# Editing a minibinder against a bacterial histidine phosphatase family protein

The target is a bacterial protein of the histidine phosphatase family.

Target sequence: MLLPLLLAHMFSLGCTTQQFSPEGTTTTVILIRHAERTSDTKLLTPFGKTRAAALPAAVADYDISAIYSPDLARNIDTVKPLAKQRRLKITLVDANPDVELITRRLLNDHPGKTVLWVGNTTNLDRIYADLGGDGEAPTVYGDLFILRVPDRGFSRVSKLVFGD

Starting minibinder sequence: PPAPQDEGKPLPEQLESVKRDLEAAAARGEADPLAVLRRAIARLQAQRAQAEAEIARNDSPETRELLKQIKELLDDLQN

Predicted structure:
Amino acid sequence: MLLPLLLAHMFSLGCTTQQFSPEGTTTTVILIRHAERTSDTKLLTPFGKTRAAALPAAVADYDISAIYSPDLARNIDTVKPLAKQRRLKITLVDANPDVELITRRLLNDHPGKTVLWVGNTTNLDRIYADLGGDGEAPTVYGDLFILRVPDRGFSRVSKLVFGD
Amino acid sequence: PPAPQDEGKPLPEQLESVKRDLEAAAARGEADPLAVLRRAIARLQAQRAQAEAEIARNDSPETRELLKQIKELLDDLQN
Repeated sequence: MLLPLLLAHMFSLGCTTQQFSPEGTTTTVILIRHAERTSDTKLLTPFGKTRAAALPAAVADYDISAIYSPDLARNIDTVKPLAKQRRLKITLVDANPDVELITRRLLNDHPGKTVLWVGNTTNLDRIYADLGGDGEAPTVYGDLFILRVPDRGFSRVSKLVFGD
Repeated sequence: PPAPQDEGKPLPEQLESVKRDLEAAAARGEADPLAVLRRAIARLQAQRAQAEAEIARNDSPETRELLKQIKELLDDLQN
């Protein structure tokens, strides 16, 4: 029987509670992973730089109010072409961010607007779930997930791609 | 706060314990590797906070090196 597992699951339920946009607003959160990088230096490969250059076109229809990144070169470099084109600064957070805090900022810093998070596999897994995403988080290079997070009820997810 | 298995142990032992657990999980071929990574990350973040607090109280090259190793492992796990 799974009763002990059920009790352990009770302690984790508070950590999986969906967060919502502020009352009266729907916030659009764009989630991407950093582009391809080398395993040794963790800097973007030439292919990863080509993918990063494709990001501005892929989000051309969105009026992005803010770009958030952990303080990691591979993440920053993935969004630099977009930040430069839009004349947006990249809002840096801790390289190993507090996911609950970042999720709150994504929803509350620019309520009702569009924000972008360029993440890493594990923070994307948690943020996607906390924003009400279904299925696998956008951890494949080139995934471009658009979440419309309401002030209540279900989030809506569009699963797109940037680059080849 | 520190994970139960880490409580009361010196930071070097806590860090090695996380490494051993990650290696064991990899050897088993874990069905939910993200859950394993999330638990390891939570332990390492507590260790990071402990190291940062220790440096604030009594800065030493040994604790700074340990903090560096903790941050490098956290970066590797984030992927």

Every structure and every effect on binding described here comes from computation rather than experiment.

## 1. What does Asp76Phe do in the binder's third helix?

Asp76Phe scores below the starting design, our initial baseline. The aspartate forms a salt bridge with target Lys42, which an uncharged aromatic ring cannot replace. That loss may be why the variant has no reliable placement on the target.

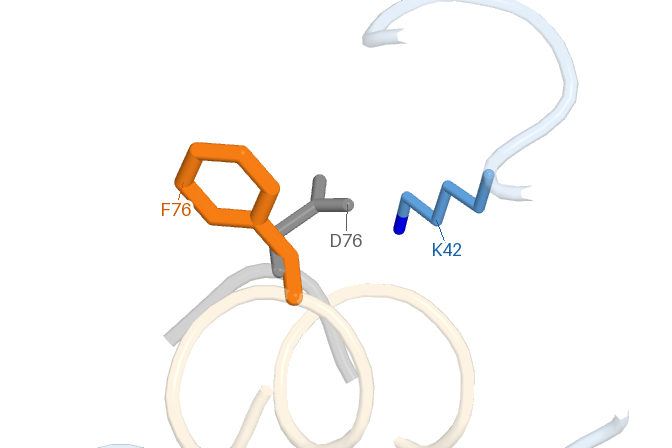
Asp76Phe overlaid on the baseline pose, with the old side chain in gray, the new one in orange and target Lys42 in blue. In every panel, a dashed line is a polar contact in that particular model; only those that persist from model to model count as bonds in the text.

## 2. How does Gln78Ile fare in the binder's tail?

Gln78Ile is predicted to impair binding. In this terminal loop, the glutamine side chain hydrogen-bonds to the target's Asn96 and Ala95 backbone. Isoleucine has no polar group to do the same, a plausible cause, though the variant's own contacts are uncertain.

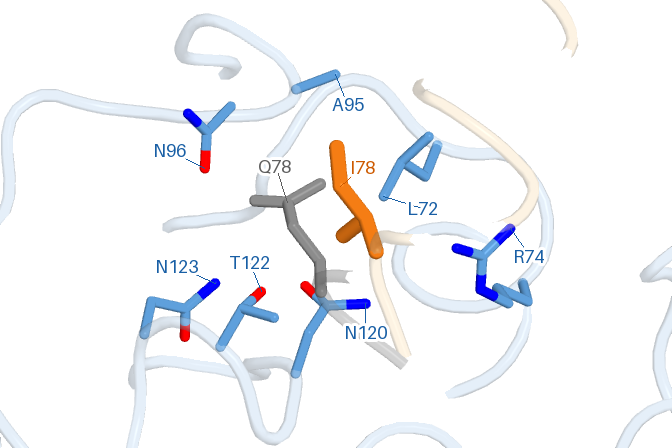
Gln78Ile near target Ala95, Asn96 and Asn120.

## 3. Does Ala35Glu matter in the second helix?

Ala35Glu scores about level with the baseline and is not kept. Neither residue makes lasting contact with the target, so the added charge probably has little to act on.

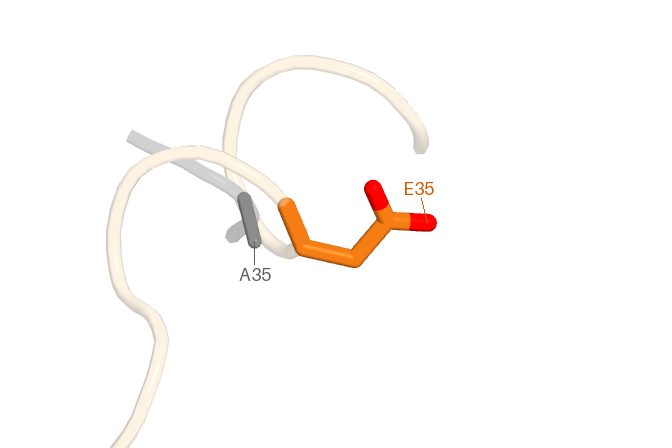
Ala35Glu, with no target residue close enough to draw.

## 4. What happens when Arg38Ser, Arg48His and Asn79Tyr come together?

This variant scores far below the baseline. The binder's second helix gives up salt bridges from Arg38 to target Asp125 and from Arg48 to target Asp94. Its last residue loses the amide that hydrogen-bonds to target Arg33 and Arg37. No dependable complex emerges, and the blame cannot be assigned to any one edit.

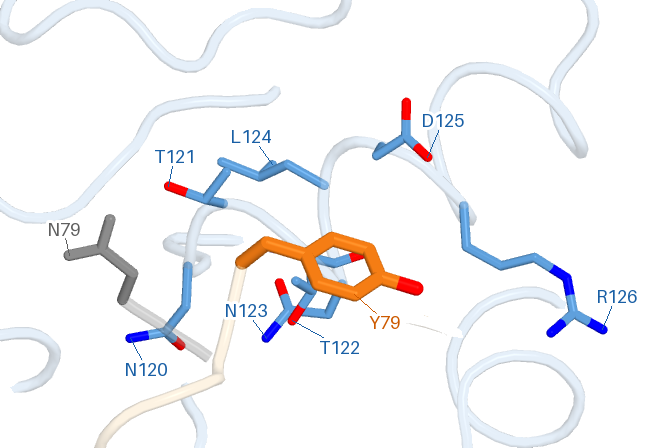
Asn79Tyr overlaid on the baseline pose, near target Asn120, Thr121 and Thr122.

## 5. What about Gln78Leu?

Gln78Leu scores below the baseline. Like isoleucine, leucine cannot make glutamine's side-chain hydrogen bonds, and the binder's position again becomes uncertain. Similar results from two hydrophobic shapes suggest that the amide is what matters.

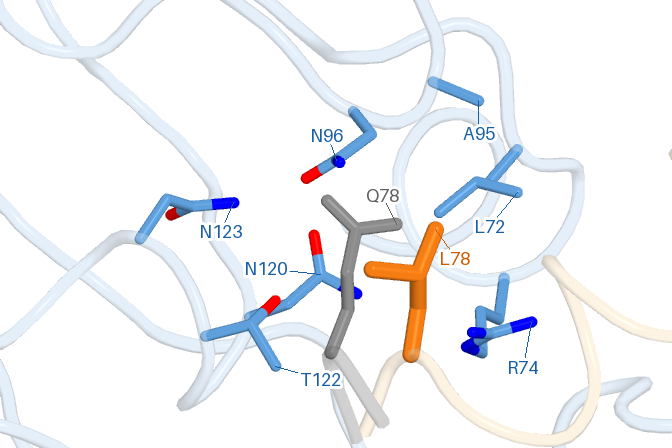
Gln78Leu near target Ala95, Asn96 and Asn120.

## 6. How does the design respond to Ile41Val?

Predicted binding is impaired by Ile41Val. From the binder's second helix, Ile41 rests against target Thr122. Valine is one carbon smaller and may fill that space less well, but the modelled complex is too uncertain to confirm this.

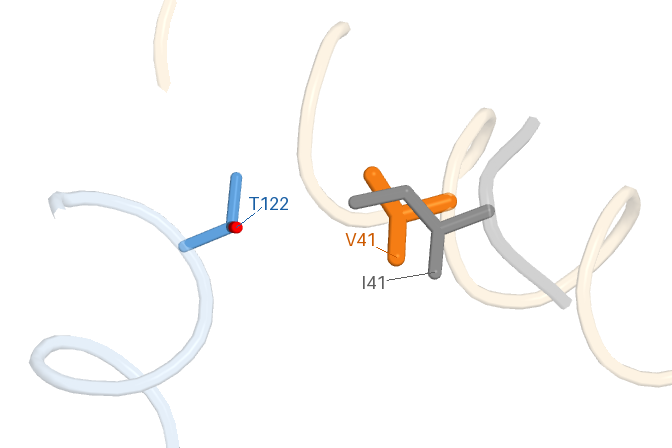
Ile41Val beside target Thr122.

## 7. What is the effect of Leu74His?

Leu74His scores far below the baseline. Binder Leu74, in the third helix, lies against target Asn96. Histidine's flat, polar ring may be a poor substitute for that aliphatic surface, and the variant finds no convincing fit.

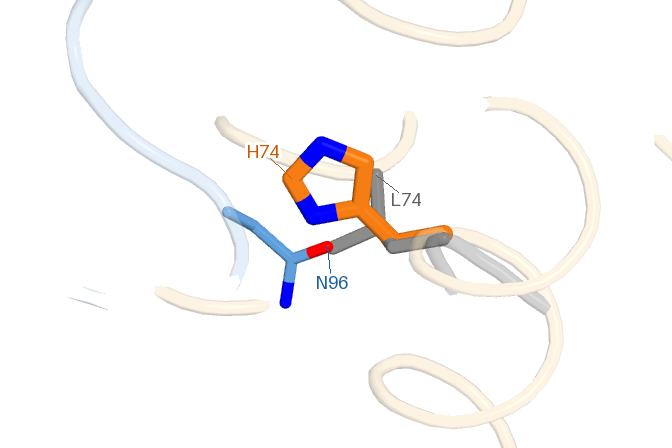
Leu74His overlaid on the baseline pose, beside target Asn96.

## 8. And Leu74Lys?

Leu74Lys is predicted to impair binding severely. Lysine is flexible and charged, and it too leaves the binder without a clear placement. Both substitutions point to a preference for nonpolar packing here, even though target Asn96 is itself polar.

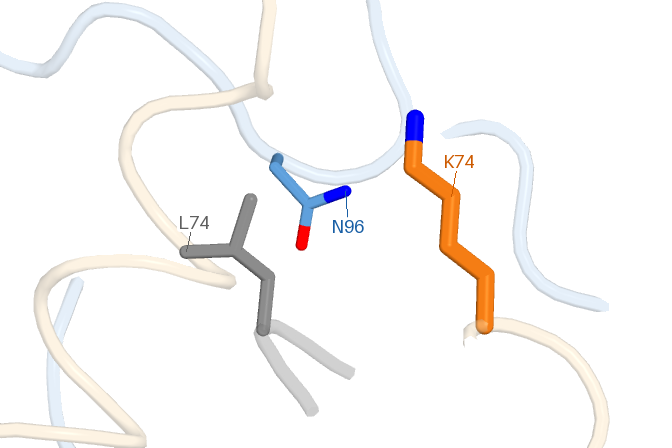
Leu74Lys overlaid on the baseline pose, beside target Asn96.

## 9. Where does Arg38Asn leave the design?

Arg38Asn scores above the starting design and becomes the baseline. The arginine's salt bridge with target Asp125 disappears, and the shorter asparagine only grazes target Thr122, Asp125 and Arg126. These contacts do not explain the gain, although removing a positive charge near target Arg126 might help. A modelled salt bridge is not always worth keeping.

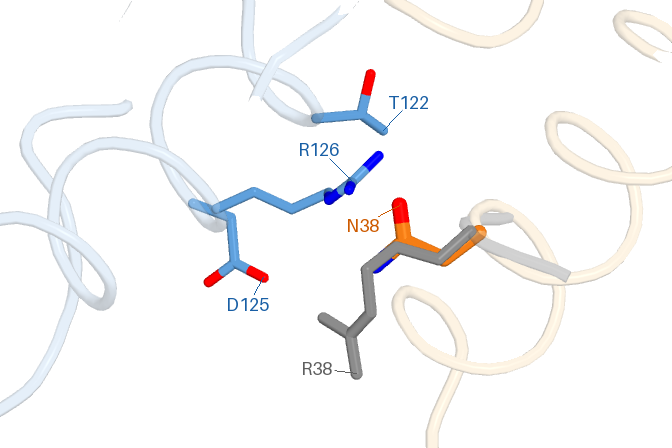
Arg38Asn near target Thr122, Asp125 and Arg126.

## 10. What do Gln45Lys, Ala46Pro and Asn79Ile do as a set?

Together they are predicted to improve binding greatly, and all three join Arg38Asn in the baseline. In the binder's second helix, Lys45 keeps glutamine's hydrogen bond to the backbone of target Asn96 and adds packing against that residue. Position 46 makes no persistent contact before or after.

At the tail, binder Ile79 gives up asparagine's side-chain hydrogen bonds to target Arg33 and Arg37 but nestles against target Thr121. Its backbone bonds to target Arg33, His34 and Thr121.

Elsewhere, binder Leu34 gains packing against target Thr121 and Thr122, and binder Asn38 bonds to the latter's backbone. Binder Asp75 loses its salt bridge to target Lys42, while binder Gln78 loses its bond to target Ala95 and its packing against target Asn120. A closer fit around the threonines may outweigh these losses, but no single edit can take the credit.

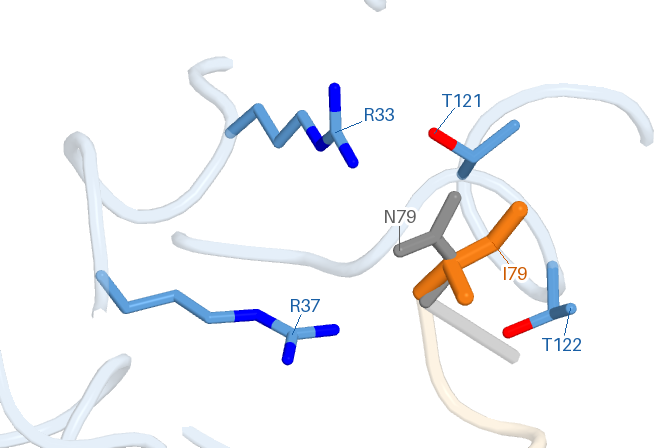
Asn79Ile near target Arg33, Arg37, Thr121 and Thr122.

## 11. How do Asn38Thr, Arg48Ala and Asp75Ala compare?

The combination scores far below the new baseline. The alanines remove salt bridges from binder Arg48 to target Asp94 and from binder Asp75 to target Arg74, while threonine replaces the asparagine bonded to target Thr122. With no trustworthy model of the complex, any of these could be responsible.

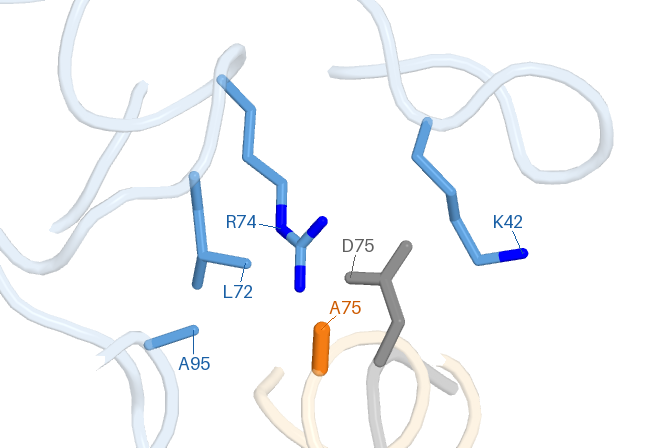
Asp75Ala near target Lys42, Leu72 and Arg74.

## 12. What follows from Asn38Arg, Gln78Ile and Ile79Pro?

These edits are predicted to impair binding sharply. Position 38 reverts to arginine, and position 78 loses the side chain that now hydrogen-bonds to target Thr122. Proline restricts the backbone and lacks an amide hydrogen, so it could disturb the tail's backbone bonds. This remains inference, since the binding arrangement is unresolved and the edits come together.

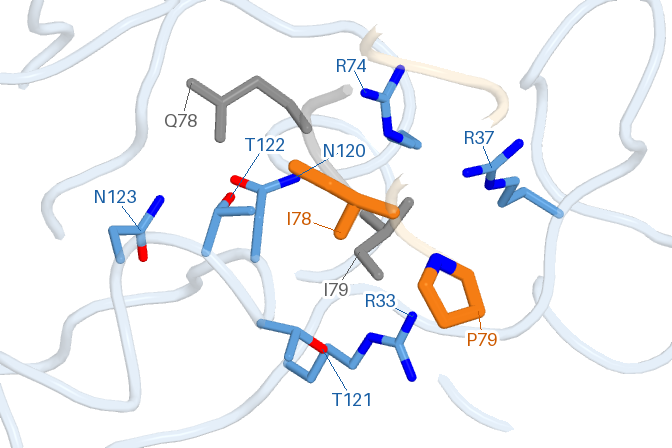
Gln78Ile and Ile79Pro overlaid on the baseline pose, near target Arg33, Thr121 and Thr122.

## 13. How does a variant with Asp76Thr, Gln78Lys and Ile79Gln score?

It scores far below the baseline. The edits remove the salt bridge to target Lys42, replace the amide bonded to target Thr122 and swap out the hydrophobic group against target Thr121. They also make this end of the binder more positive, which may suit the nearby basic residues poorly. The variant cannot be placed with confidence.

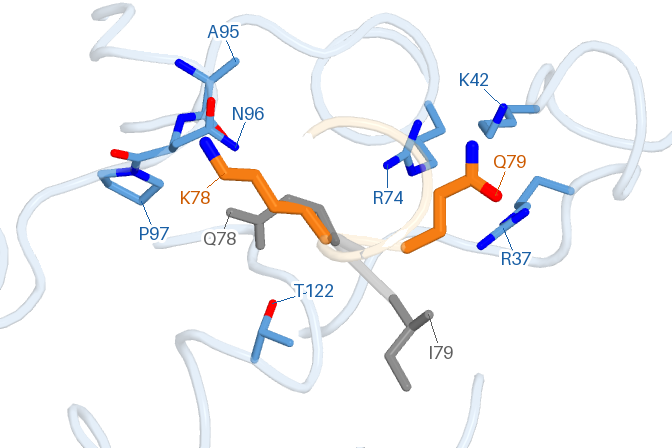
Gln78Lys and Ile79Gln overlaid on the baseline pose, near target Arg37, Arg74, Asn96 and Thr122.

## 14. What does the charge reversal Arg48Glu do?

Arg48Glu scores below the baseline. Arginine forms a salt bridge with target Asp94 and a hydrogen bond with target Asn96, whereas glutamate holds on to neither, perhaps repelled by the aspartate. Binder Lys45 picks up a salt bridge to target Asp94, apparently without making up the difference.

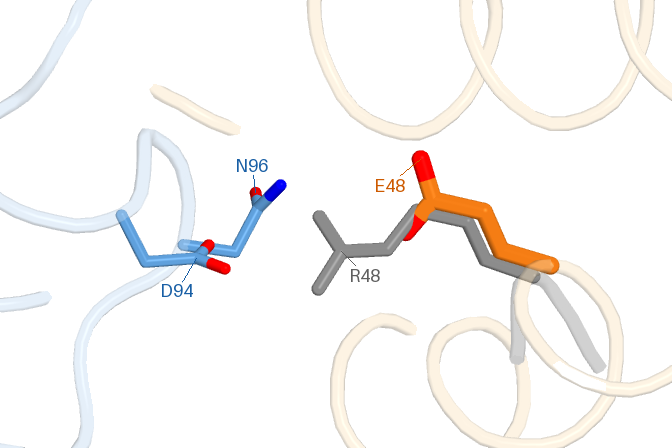
Arg48Glu near target Asp94 and Asn96.

## 15. What comes of Leu37Ala, Asp75Glu and Asp76Glu?

Predicted binding is strongly impaired. In the binder's second helix, Ala37 hardly reaches target Thr122, where leucine fitted closely. Binder Glu75 retains the salt bridge with target Arg74, but Glu76 only brushes target Lys42. The tail also loses backbone bonds to target Asn120 and Thr121, along with its packing against Thr121. Charge is unchanged, so side-chain size probably matters, though the three effects cannot be separated.

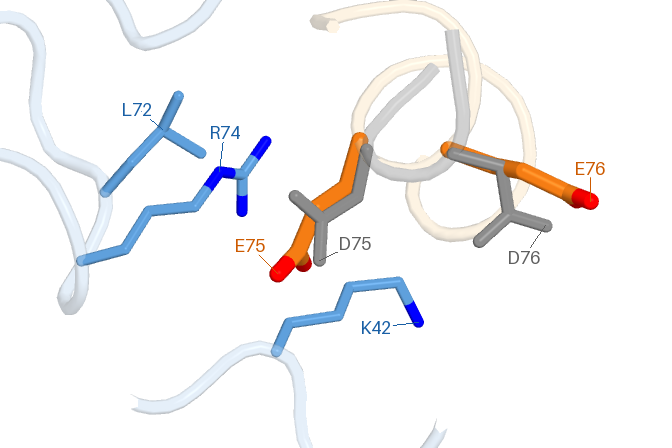
Asp75Glu and Asp76Glu near target Lys42, Leu72 and Arg74.

## 16. How does Ile79Asp play out at the end of the chain?

Ile79Asp scores below the baseline, despite new salt bridges with target Arg33 and Arg37. Isoleucine's packing against target Thr121 is lost, and target Thr122 loses both its packing with binder Leu34 and its hydrogen bond with binder Asn38. The charge pairs may not repay the looser fit and the cost of shedding water.

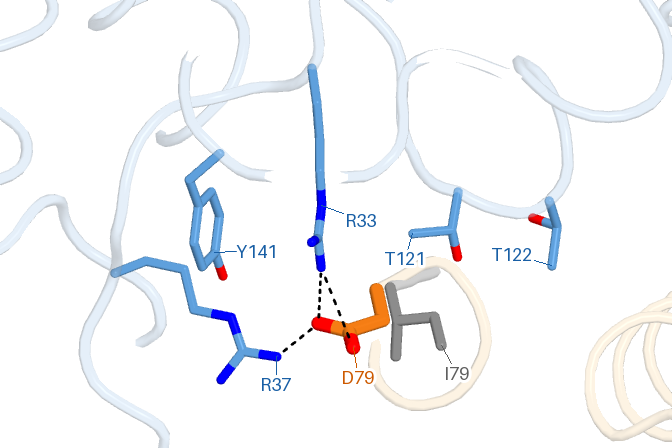
Ile79Asp near target Arg33, Arg37 and Thr121.

## 17. What does Gln78Ile alone do to this baseline?

Here Gln78Ile is predicted to impair binding substantially. Isoleucine keeps the backbone bond to target Arg74 and sits against target Asn96 and Asn120, but the hydrogen bonds to target Thr122 and Asn120 vanish. Packing by binder Asn38 and Asp76 is lost too. Once again, hydrophobic contact seems unable to replace glutamine's polar network.

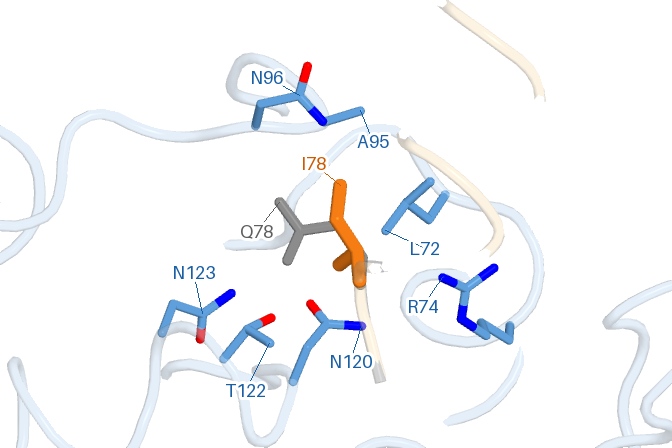
Gln78Ile near target Arg74, Asn96, Asn120 and Thr122.

## 18. What is the effect of Asp75Asn?

Asp75Asn scores about the same as the baseline and is not adopted. The salt bridge with target Arg74 becomes a hydrogen bond, while the backbone bond to that residue and the packing against target Lys42 persist. Binder Gln78 also gains packing against target Asn120. A neutral polar group of similar size appears sufficient at position 75.

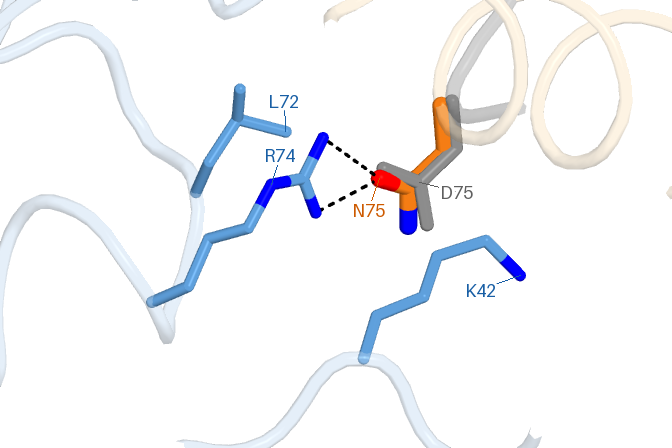
Asp75Asn near target Lys42, Leu72 and Arg74.

## What this target wants from a binder

The best design is variant 10, which carries Arg38Asn, Gln45Lys, Ala46Pro and Asn79Ile. It scores far above the start and has a confidently predicted interface.

Final sequence: PPAPQDEGKPLPEQLESVKRDLEAAAARGEADPLAVLNRAIARLKPQRAQAEAEIARNDSPETRELLKQIKELLDDLQI

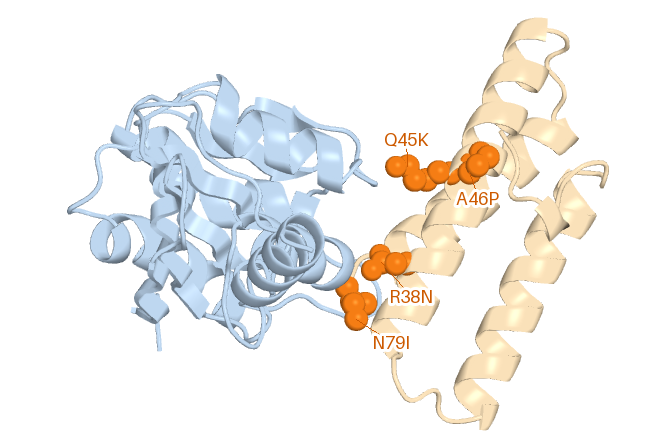
The final complex, with the target in pale blue, the binder in pale orange and side chains that differ from the start as orange spheres.

Along the binder's second helix, the predictions favor sizeable aliphatic residues (Leu34, Leu37 and Ile41) around target Thr122, with asparagine rather than arginine at 38. Farther along, binder Lys45 meets target Asn96, and Arg48 supplies a positive partner for target Asp94.

In the third helix, they favor leucine at 74 against target Asn96, a short polar residue (aspartate or asparagine) at 75 for target Arg74, and aspartate at 76 for target Lys42. In the tail, they favor glutamine at 78 for its hydrogen bonds and isoleucine at 79 against target Thr121, with the backbone of both free to bond to the target.

The predictions argue against aliphatic residues at binder position 78, histidine or lysine at 74, valine at 41, phenylalanine at 76, and negative charge at 48 or 79. Salt bridges need judging one at a time: those from positions 48 and 76 appear useful, while the one from 75 is replaceable, and at 38 and 79 the higher-scoring residue makes none.